Student: At the end of a helix in the target, the UPF0235 protein ENR92_05010 from a Deltaproteobacteria bacterium, one phenylalanine touches four side chains of our starting nanobody.

The target sequence is MARTFWVNVKPRARREAVVRRAQDEFLVTIHAPPADGEANRRLIELLAEFFHTAKSNIRILRGQKSRRKLIQVD

The nanobody starts as QVQLVESGGGLVQAGGSLRLSCAASGRTDLILISGWFRQAQGKEREFVATIFSFSGRTYYTNSVKGRFTISRDDATNTVYLQMNSLKPEDTAIYYCAAADYVYIRSIGSEDSYDYWGQGTQVTVSS

A model of the two together, with the target as the first chain:
């Protein structure tokens, strides 16, 4: 069953982490620079590892070019 | 903001089973990861198992795989460690730990957890 949640992305972070801010809201810190393609790719990789699932099961529904993103996990 | 209380420890014969409980109270709605560590006398505290509250994903140290099961009851904010086929080398103080964050690839480190219980003794006699 698909789940959705909000992620705020912090690029250029010293440590990569998933931090829960509310029931369906997270801060995700990533090493990658803020360039759209690289940050989004690393975010999907990190979330796939976090959920122990394939990257194809992680989709950015909204906010492709925004730090605030709506994520779906199948 | 989160208090953790372990229970269920005791003395058990080798080959036996024991179930540990970790009840969480306080601001429990943000807990993202919960786990068990253990410390045998004269040794450093070591990782046993962890469970992610949001995804349900679990991890175990190699020496307990197939014998121990971590689980979570969201209704009661309680994490369990079912320990089967116990061995004398499982004798230790078992600690519950939790955090509202996950550092990917560091879940086995004590430094990745903010909240800790006071521990419960498990003694396995040969």
């Amino acid at each position: 069953m698909a789940r959705t949640f909000w992620v705020n992305v912090k690029p250029r972070a010293r440590r990569e982490a998933v931090v829960r801010r509310a029931q369906d809201e997270f801060l995700v810190t990533i090493h990658a620079p803020p360039a759209d393609g690289e940050a989004n790719r690393r975010l999907i990789e990190l979330l796939a590892e976090f959920f122990h699932t394939a990257k194809s099961n992680i989709r950015i529904l909204r906010g492709q070019k925004s730090r605030r993103k709506l994520i779906q996990v199948d | 903001q989160v208090q953790l209380v372990e229970s269920g420890g005791g003395l058990v014969q080798a080959g036996g089973s024991l179930r540990l409980s970790c009840a969480a109270s306080g601001r429990t709605d943000l807990i993202l990861i919960s786990g068990w560590f253990r410390q045998a006398q004269g040794k450093e505290r070591e990782f046993v198992a962890t469970i992610f509250s949001f995804s349900g994903r679990t991890y175990y140290t190699n020496s307990v795989k197939g014998r121990f099961t971590i689980s979570r009851d969201d209704a009661t904010n309680t994490v369990y460690l079912q320990m089967n086929s116990l061995k004398p080398e499982d004798t230790a103080i078992y600690y519950c730990a939790a955090a509202d964050y996950v550092y990917i690839r560091s879940i086995g480190s004590e430094d990745s957890y903010d909240y800790w219980g006071q521990g419960t003794q498990v003694t396995v006699s040969s």

Tutor: That is target Phe50, near a strand running from Ala17 to Ala22. Numbering is sequential along each chain, not an antibody scheme. All structures and binding effects here come from computation rather than measurement.

Student: The first design combines p.Leu30Met, p.Phe52Tyr, p.Tyr103Trp and p.Arg105Gln. On the target, Leu30 touches Ala22, Phe52 touches Phe50, Tyr103 lies against Arg15 and Ala17, and Arg105 pairs with Glu49. What happens?

Tutor: The set is predicted to be harmful. Met30 adds target Arg20 and Arg21, both rings keep their partners, and Gln105 trades the salt bridge for a hydrogen bond to target Glu16. Binder Ile104 leaves Glu49 and Phe50, but no single substitution can be blamed.

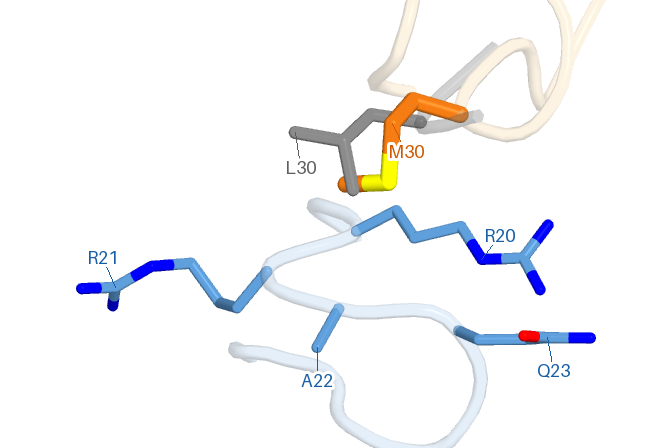
Binder p.Leu30Met near Arg20, Arg21 and Ala22, with the old side chain gray, the new orange and target residues blue. Throughout, dashed lines are the polar contacts of just the one model drawn; the description keeps to bonds found in a majority of the models.

Student: What about p.Tyr103Arg alone, replacing the CDR3 ring against target Arg15 and Ala17?

Tutor: It is expected to hurt. The packing disappears and the new arginine sits near Arg15, so like charges probably repel.

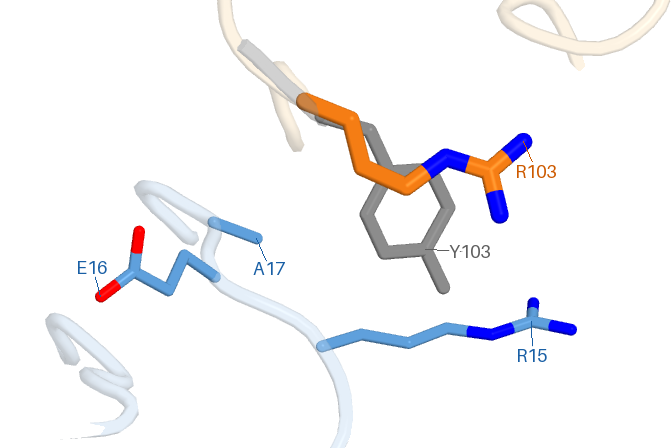
Binder p.Tyr103Arg beside target Arg15 and Ala17.

Student: And p.Phe52Leu with p.Tyr103Trp, at the contacts with target Phe50 and with Arg15 and Ala17?

Tutor: That pair is predicted to be harmless, though no better, and is not kept. Both retain their partners, suggesting some latitude in side-chain size.

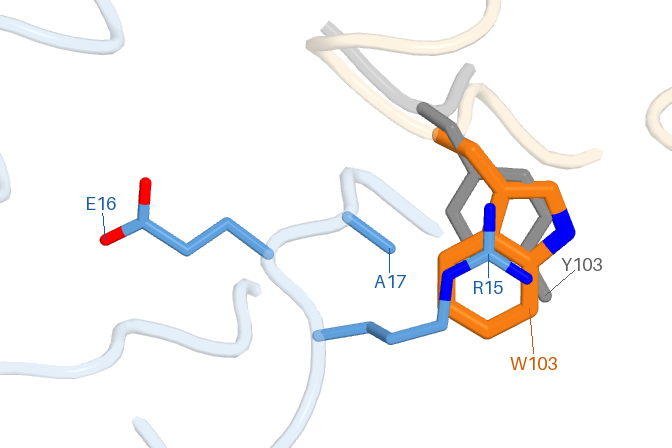
Binder p.Tyr103Trp beside target Arg15 and Ala17.

Student: Does p.Tyr103Phe matter, removing just the hydroxyl from that same ring?

Tutor: No real change is expected, so tyrosine stays. Phenylalanine still covers target Arg15 and Ala17, so the ring probably matters more than its hydroxyl.

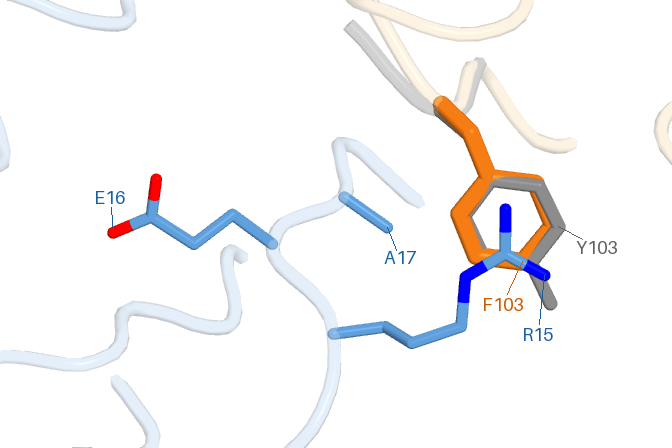
Binder p.Tyr103Phe beside target Arg15 and Ala17.

Student: Next come p.Phe54Glu and p.Ile107Thr. In CDR2, Phe54 touches target Arg3, Phe5, Phe26 and Phe51, and its backbone hydrogen-bonds to Arg3. Ile107 has no lasting contact.

Tutor: Together they are predicted to be helpful, and this becomes the working design. Glu54 forms salt bridges with target Arg3 and Arg20 while resting against Phe50 and Phe51. Thr107 stays clear. Charge pairing is a plausible reason, though neither substitution is tested alone.

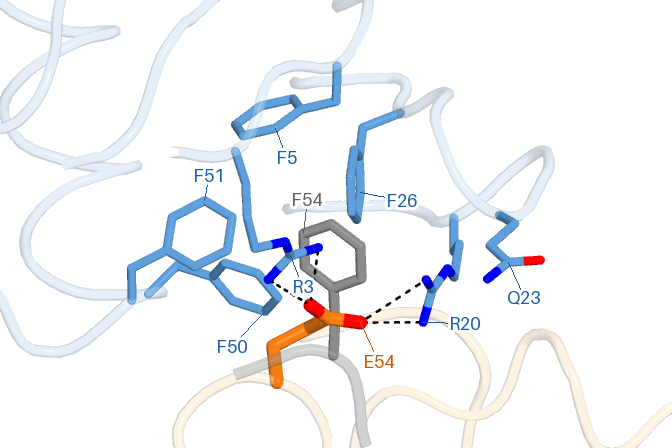
Binder p.Phe54Glu among target Arg3, Arg20, Phe50 and Phe51.

Student: In CDR1, Leu30 now lies against target Arg20 and Ala22. How does p.Leu30Thr fare?

Tutor: It is expected to hurt badly. Threonine only grazes Arg20, and binder Ser55 loses target Phe51. The shorter, more polar side chain probably cannot cover this stretch of strand.

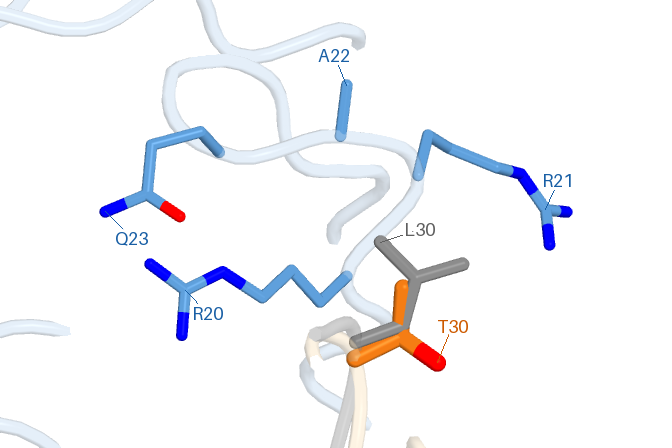
Binder p.Leu30Thr near target Arg20 and Ala22.

Student: And p.Tyr101Phe, on the CDR3 ring touching target Val19?

Tutor: This one is expected to help and joins the working design. The Val19 contact remains, binder Ile104 gains a backbone hydrogen bond with target Glu16, and binder Asp111 pairs with target Arg15. A less polar ring may suit valine and let the loop settle.

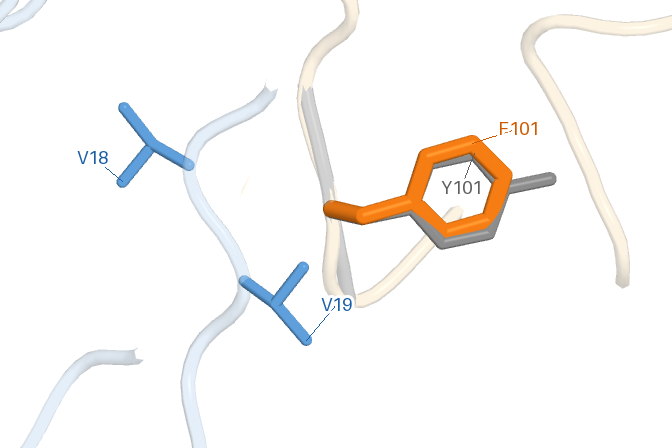
Binder p.Tyr101Phe beside target Val18 and Val19.

Student: Binder Ser106 has no consistent partner. What does p.Ser106Asp do?

Tutor: It is predicted to be harmless, without benefit, so serine stays. Aspartate does form a salt bridge with target Arg15, but perhaps that adds little with binder Asp111 already there.

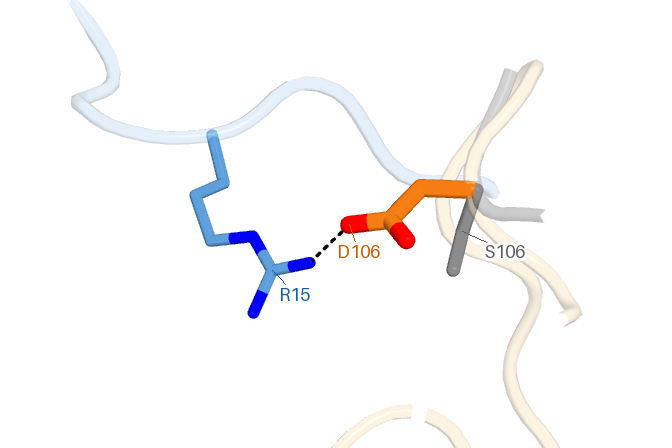
Binder p.Ser106Asp near target Arg15.

Student: Now take p.Leu30Ser, p.Glu54Thr, p.Phe101Tyr and p.Val102Ile. Leu30 spans target Arg20 to Ala22, Glu54 bridges Arg3 and Arg20, and Phe101 touches Val19. Val102 touches Phe50 and pairs its backbone with Val18.

Tutor: The combination is predicted to be very harmful. No reliable binding arrangement emerges, so there are no new contacts to read. Losing packing and charge pairing together could explain it.

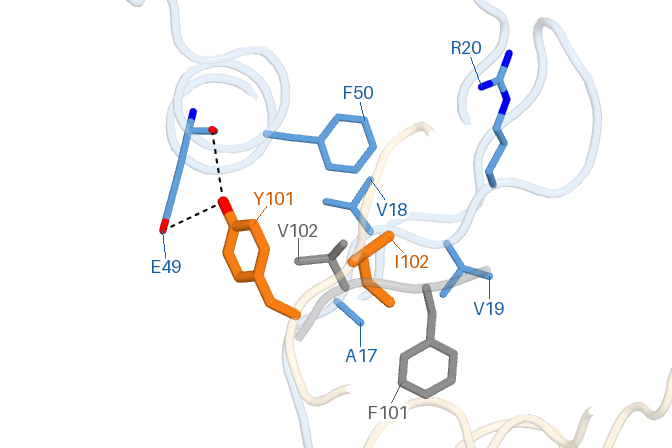
Binder p.Val102Ile and p.Phe101Tyr near target Val18, Val19 and Phe50.

Student: What of p.Leu30Gly with p.Arg57Val? Leu30 covers that same stretch, and Arg57 rests on target His52.

Tutor: They are expected to hurt severely. Val57 still reaches His52, but Gly30 scarcely meets Arg20, and binder Asp111 loses target Arg15. I suspect the missing leucine, although this design cannot separate the two.

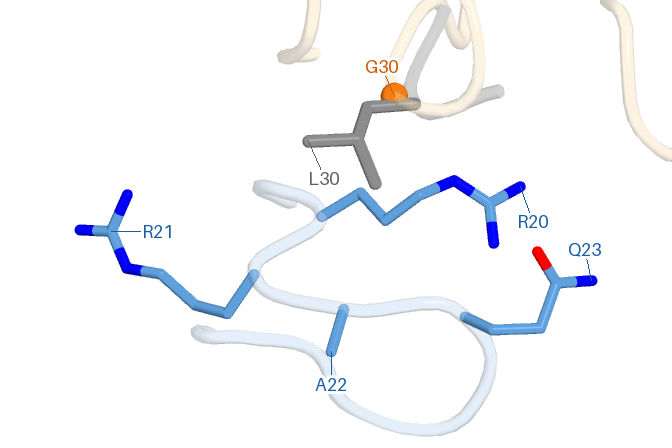
Binder p.Leu30Gly near target Arg20, Arg21 and Ala22.

Student: Next door, binder Asp29 just brushes target Arg20 and Gln23. Does p.Asp29Glu change anything?

Tutor: Predictions call it harmless but no improvement, and it is set aside. Glutamate also only brushes Arg20, so the extra length seems to offer little.

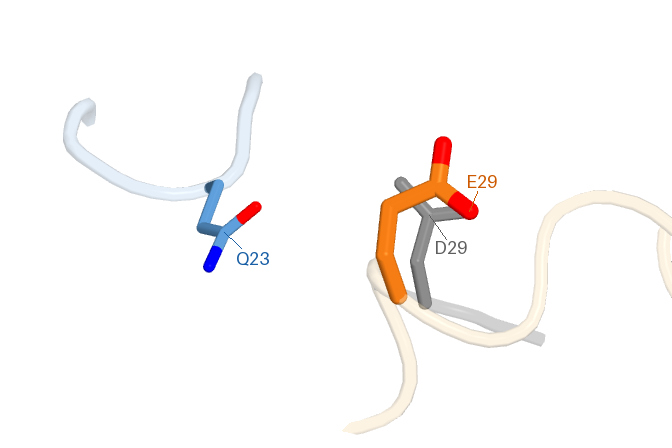
Binder p.Asp29Glu near target Gln23.

Student: Suppose p.Asp29Glu comes with p.Asp100Asn, p.Arg105Gly and p.Ser106Asp. Asp29 and Ser106 have little or no contact, Asp100 pairs its backbone with target Arg20, and Arg105 forms a salt bridge with target Glu49.

Tutor: The group is predicted to be helpful, and all four enter the working design. Glu29 remains peripheral, Asn100 keeps the backbone bond, Asp106 pairs with target Arg15, and Gly105 gives up the salt bridge. Since the substitutions at 29 and 106 do little singly, the gain may come from 100, 105 or the combination. Glycine might let the loop bend more comfortably.

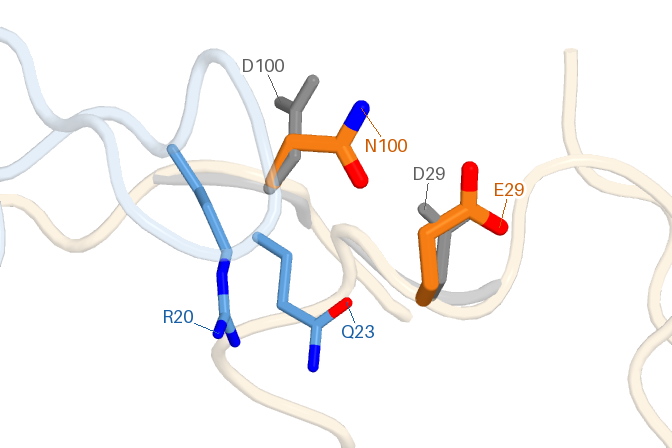
Binder p.Asp100Asn and p.Asp29Glu near target Arg20 and Gln23.

Student: How about p.Leu30Trp, where leucine meets target Arg20 and Ala22?

Tutor: Tryptophan is expected to hurt. It keeps both and adds Arg21, while binder Ile104 shifts from target Glu16 toward Val18, Glu49 and Phe50. The contacts don't explain the loss; perhaps the bulky ring fits awkwardly.

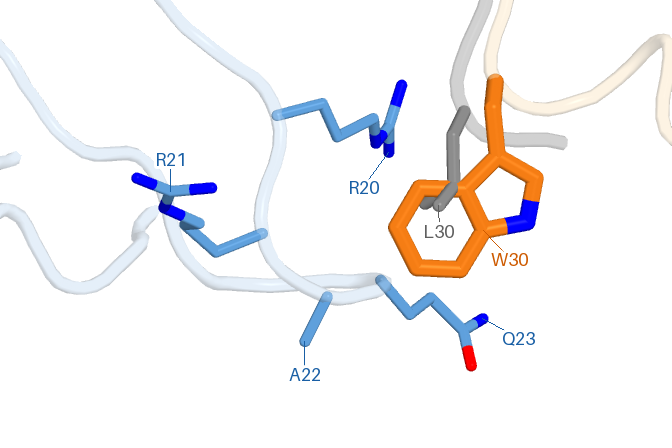
Binder p.Leu30Trp near target Arg20, Arg21 and Ala22.

Student: Another design has p.Leu30Glu, p.Ser55His, p.Asn100Ser and p.Tyr103Ser. On the target, the old residues meet Arg20 and Ala22, Phe51, the Arg20 backbone, and Arg15 and Ala17, respectively.

Tutor: This is predicted to be strongly harmful, and the binder finds no trustworthy placement. Removing both the leucine and the ring is a likely cause, but individual effects are unknown.

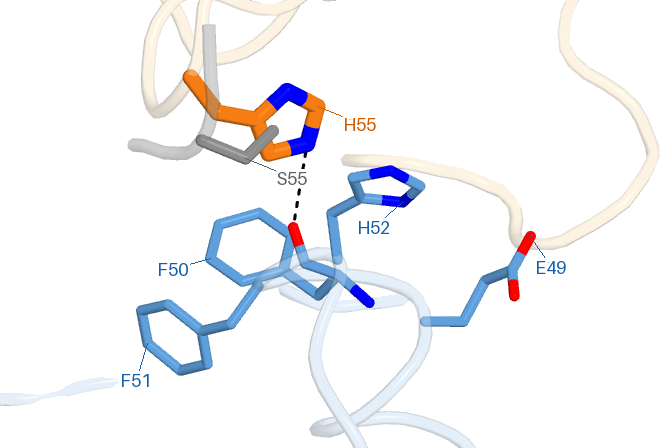
Binder p.Ser55His near target Phe50, Phe51 and His52.

Student: And p.Leu30Asp alone, at that contact with target Arg20 and Ala22?

Tutor: It is expected to hurt. Aspartate touches Arg20 without a salt bridge and loses Ala22. Opposite charge apparently cannot replace leucine's nonpolar fit.

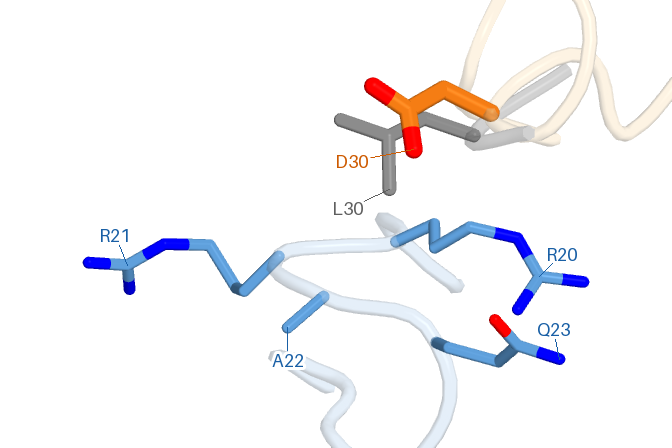
Binder p.Leu30Asp near target Arg20 and Ala22.

Student: What about p.Asp114Ala, at a CDR3 position with no stable target contact?

Tutor: It is predicted to be helpful and is kept. Alanine makes no stable contact either, and binder Ser55 loses target Phe51, so the contacts leave the gain unexplained.

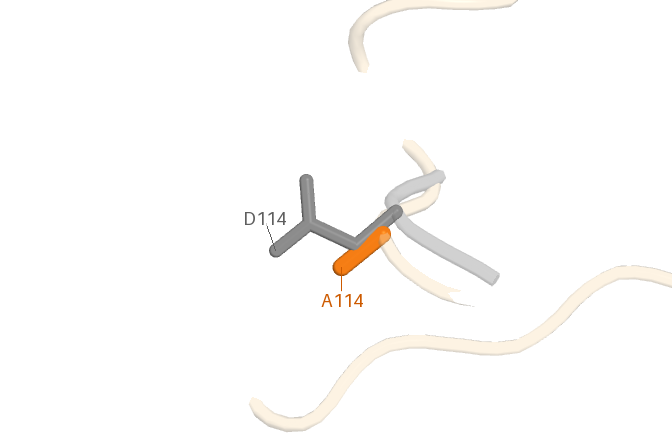
Binder p.Asp114Ala, with no target residue close enough to draw.

Student: Which design is best overall?

Tutor: That last one, predicted to be far better than the start, with a confidently modelled interface. It carries p.Asp29Glu, p.Phe54Glu, p.Asp100Asn, p.Tyr101Phe, p.Arg105Gly, p.Ser106Asp, p.Ile107Thr and p.Asp114Ala.

Its sequence is QVQLVESGGGLVQAGGSLRLSCAASGRTELILISGWFRQAQGKEREFVATIFSESGRTYYTNSVKGRFTISRDDATNTVYLQMNSLKPEDTAIYYCAAANFVYIGDTGSEDSYAYWGQGTQVTVSS

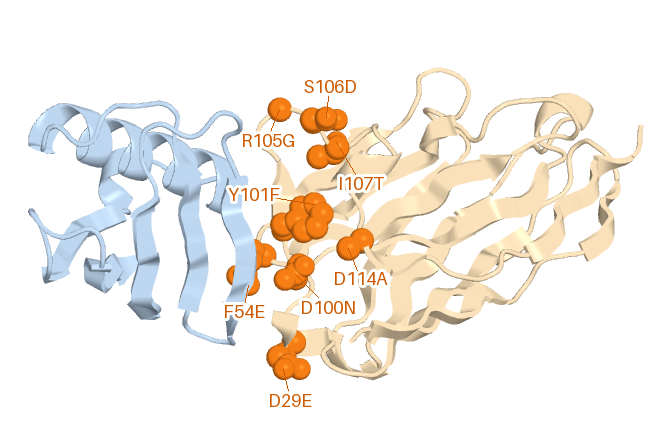
The final complex, with the target pale blue, the binder pale orange and side chains that differ from the start as orange spheres.

Student: So what does this target want from a binder?

Tutor: The predictions favor a CDR3 whose backbone, at 100, 102 and 104, pairs with target Arg20, Val18 and Glu16. Around it they favor nonpolar packing: binder Leu30 on Arg20 and Ala22, Leu32 and Val102 on Phe50, Phe101 on Val19, and an aromatic ring at 103 over Arg15 and Ala17. The best designs also offer acids to the target's arginines, with Glu54 between Arg3 and Arg20, and Asp106 and Asp111 at Arg15, although an added salt bridge need not help. The predictions argue against a positive charge at binder position 103 and against replacing Leu30, whether with something smaller, bulkier or acidic.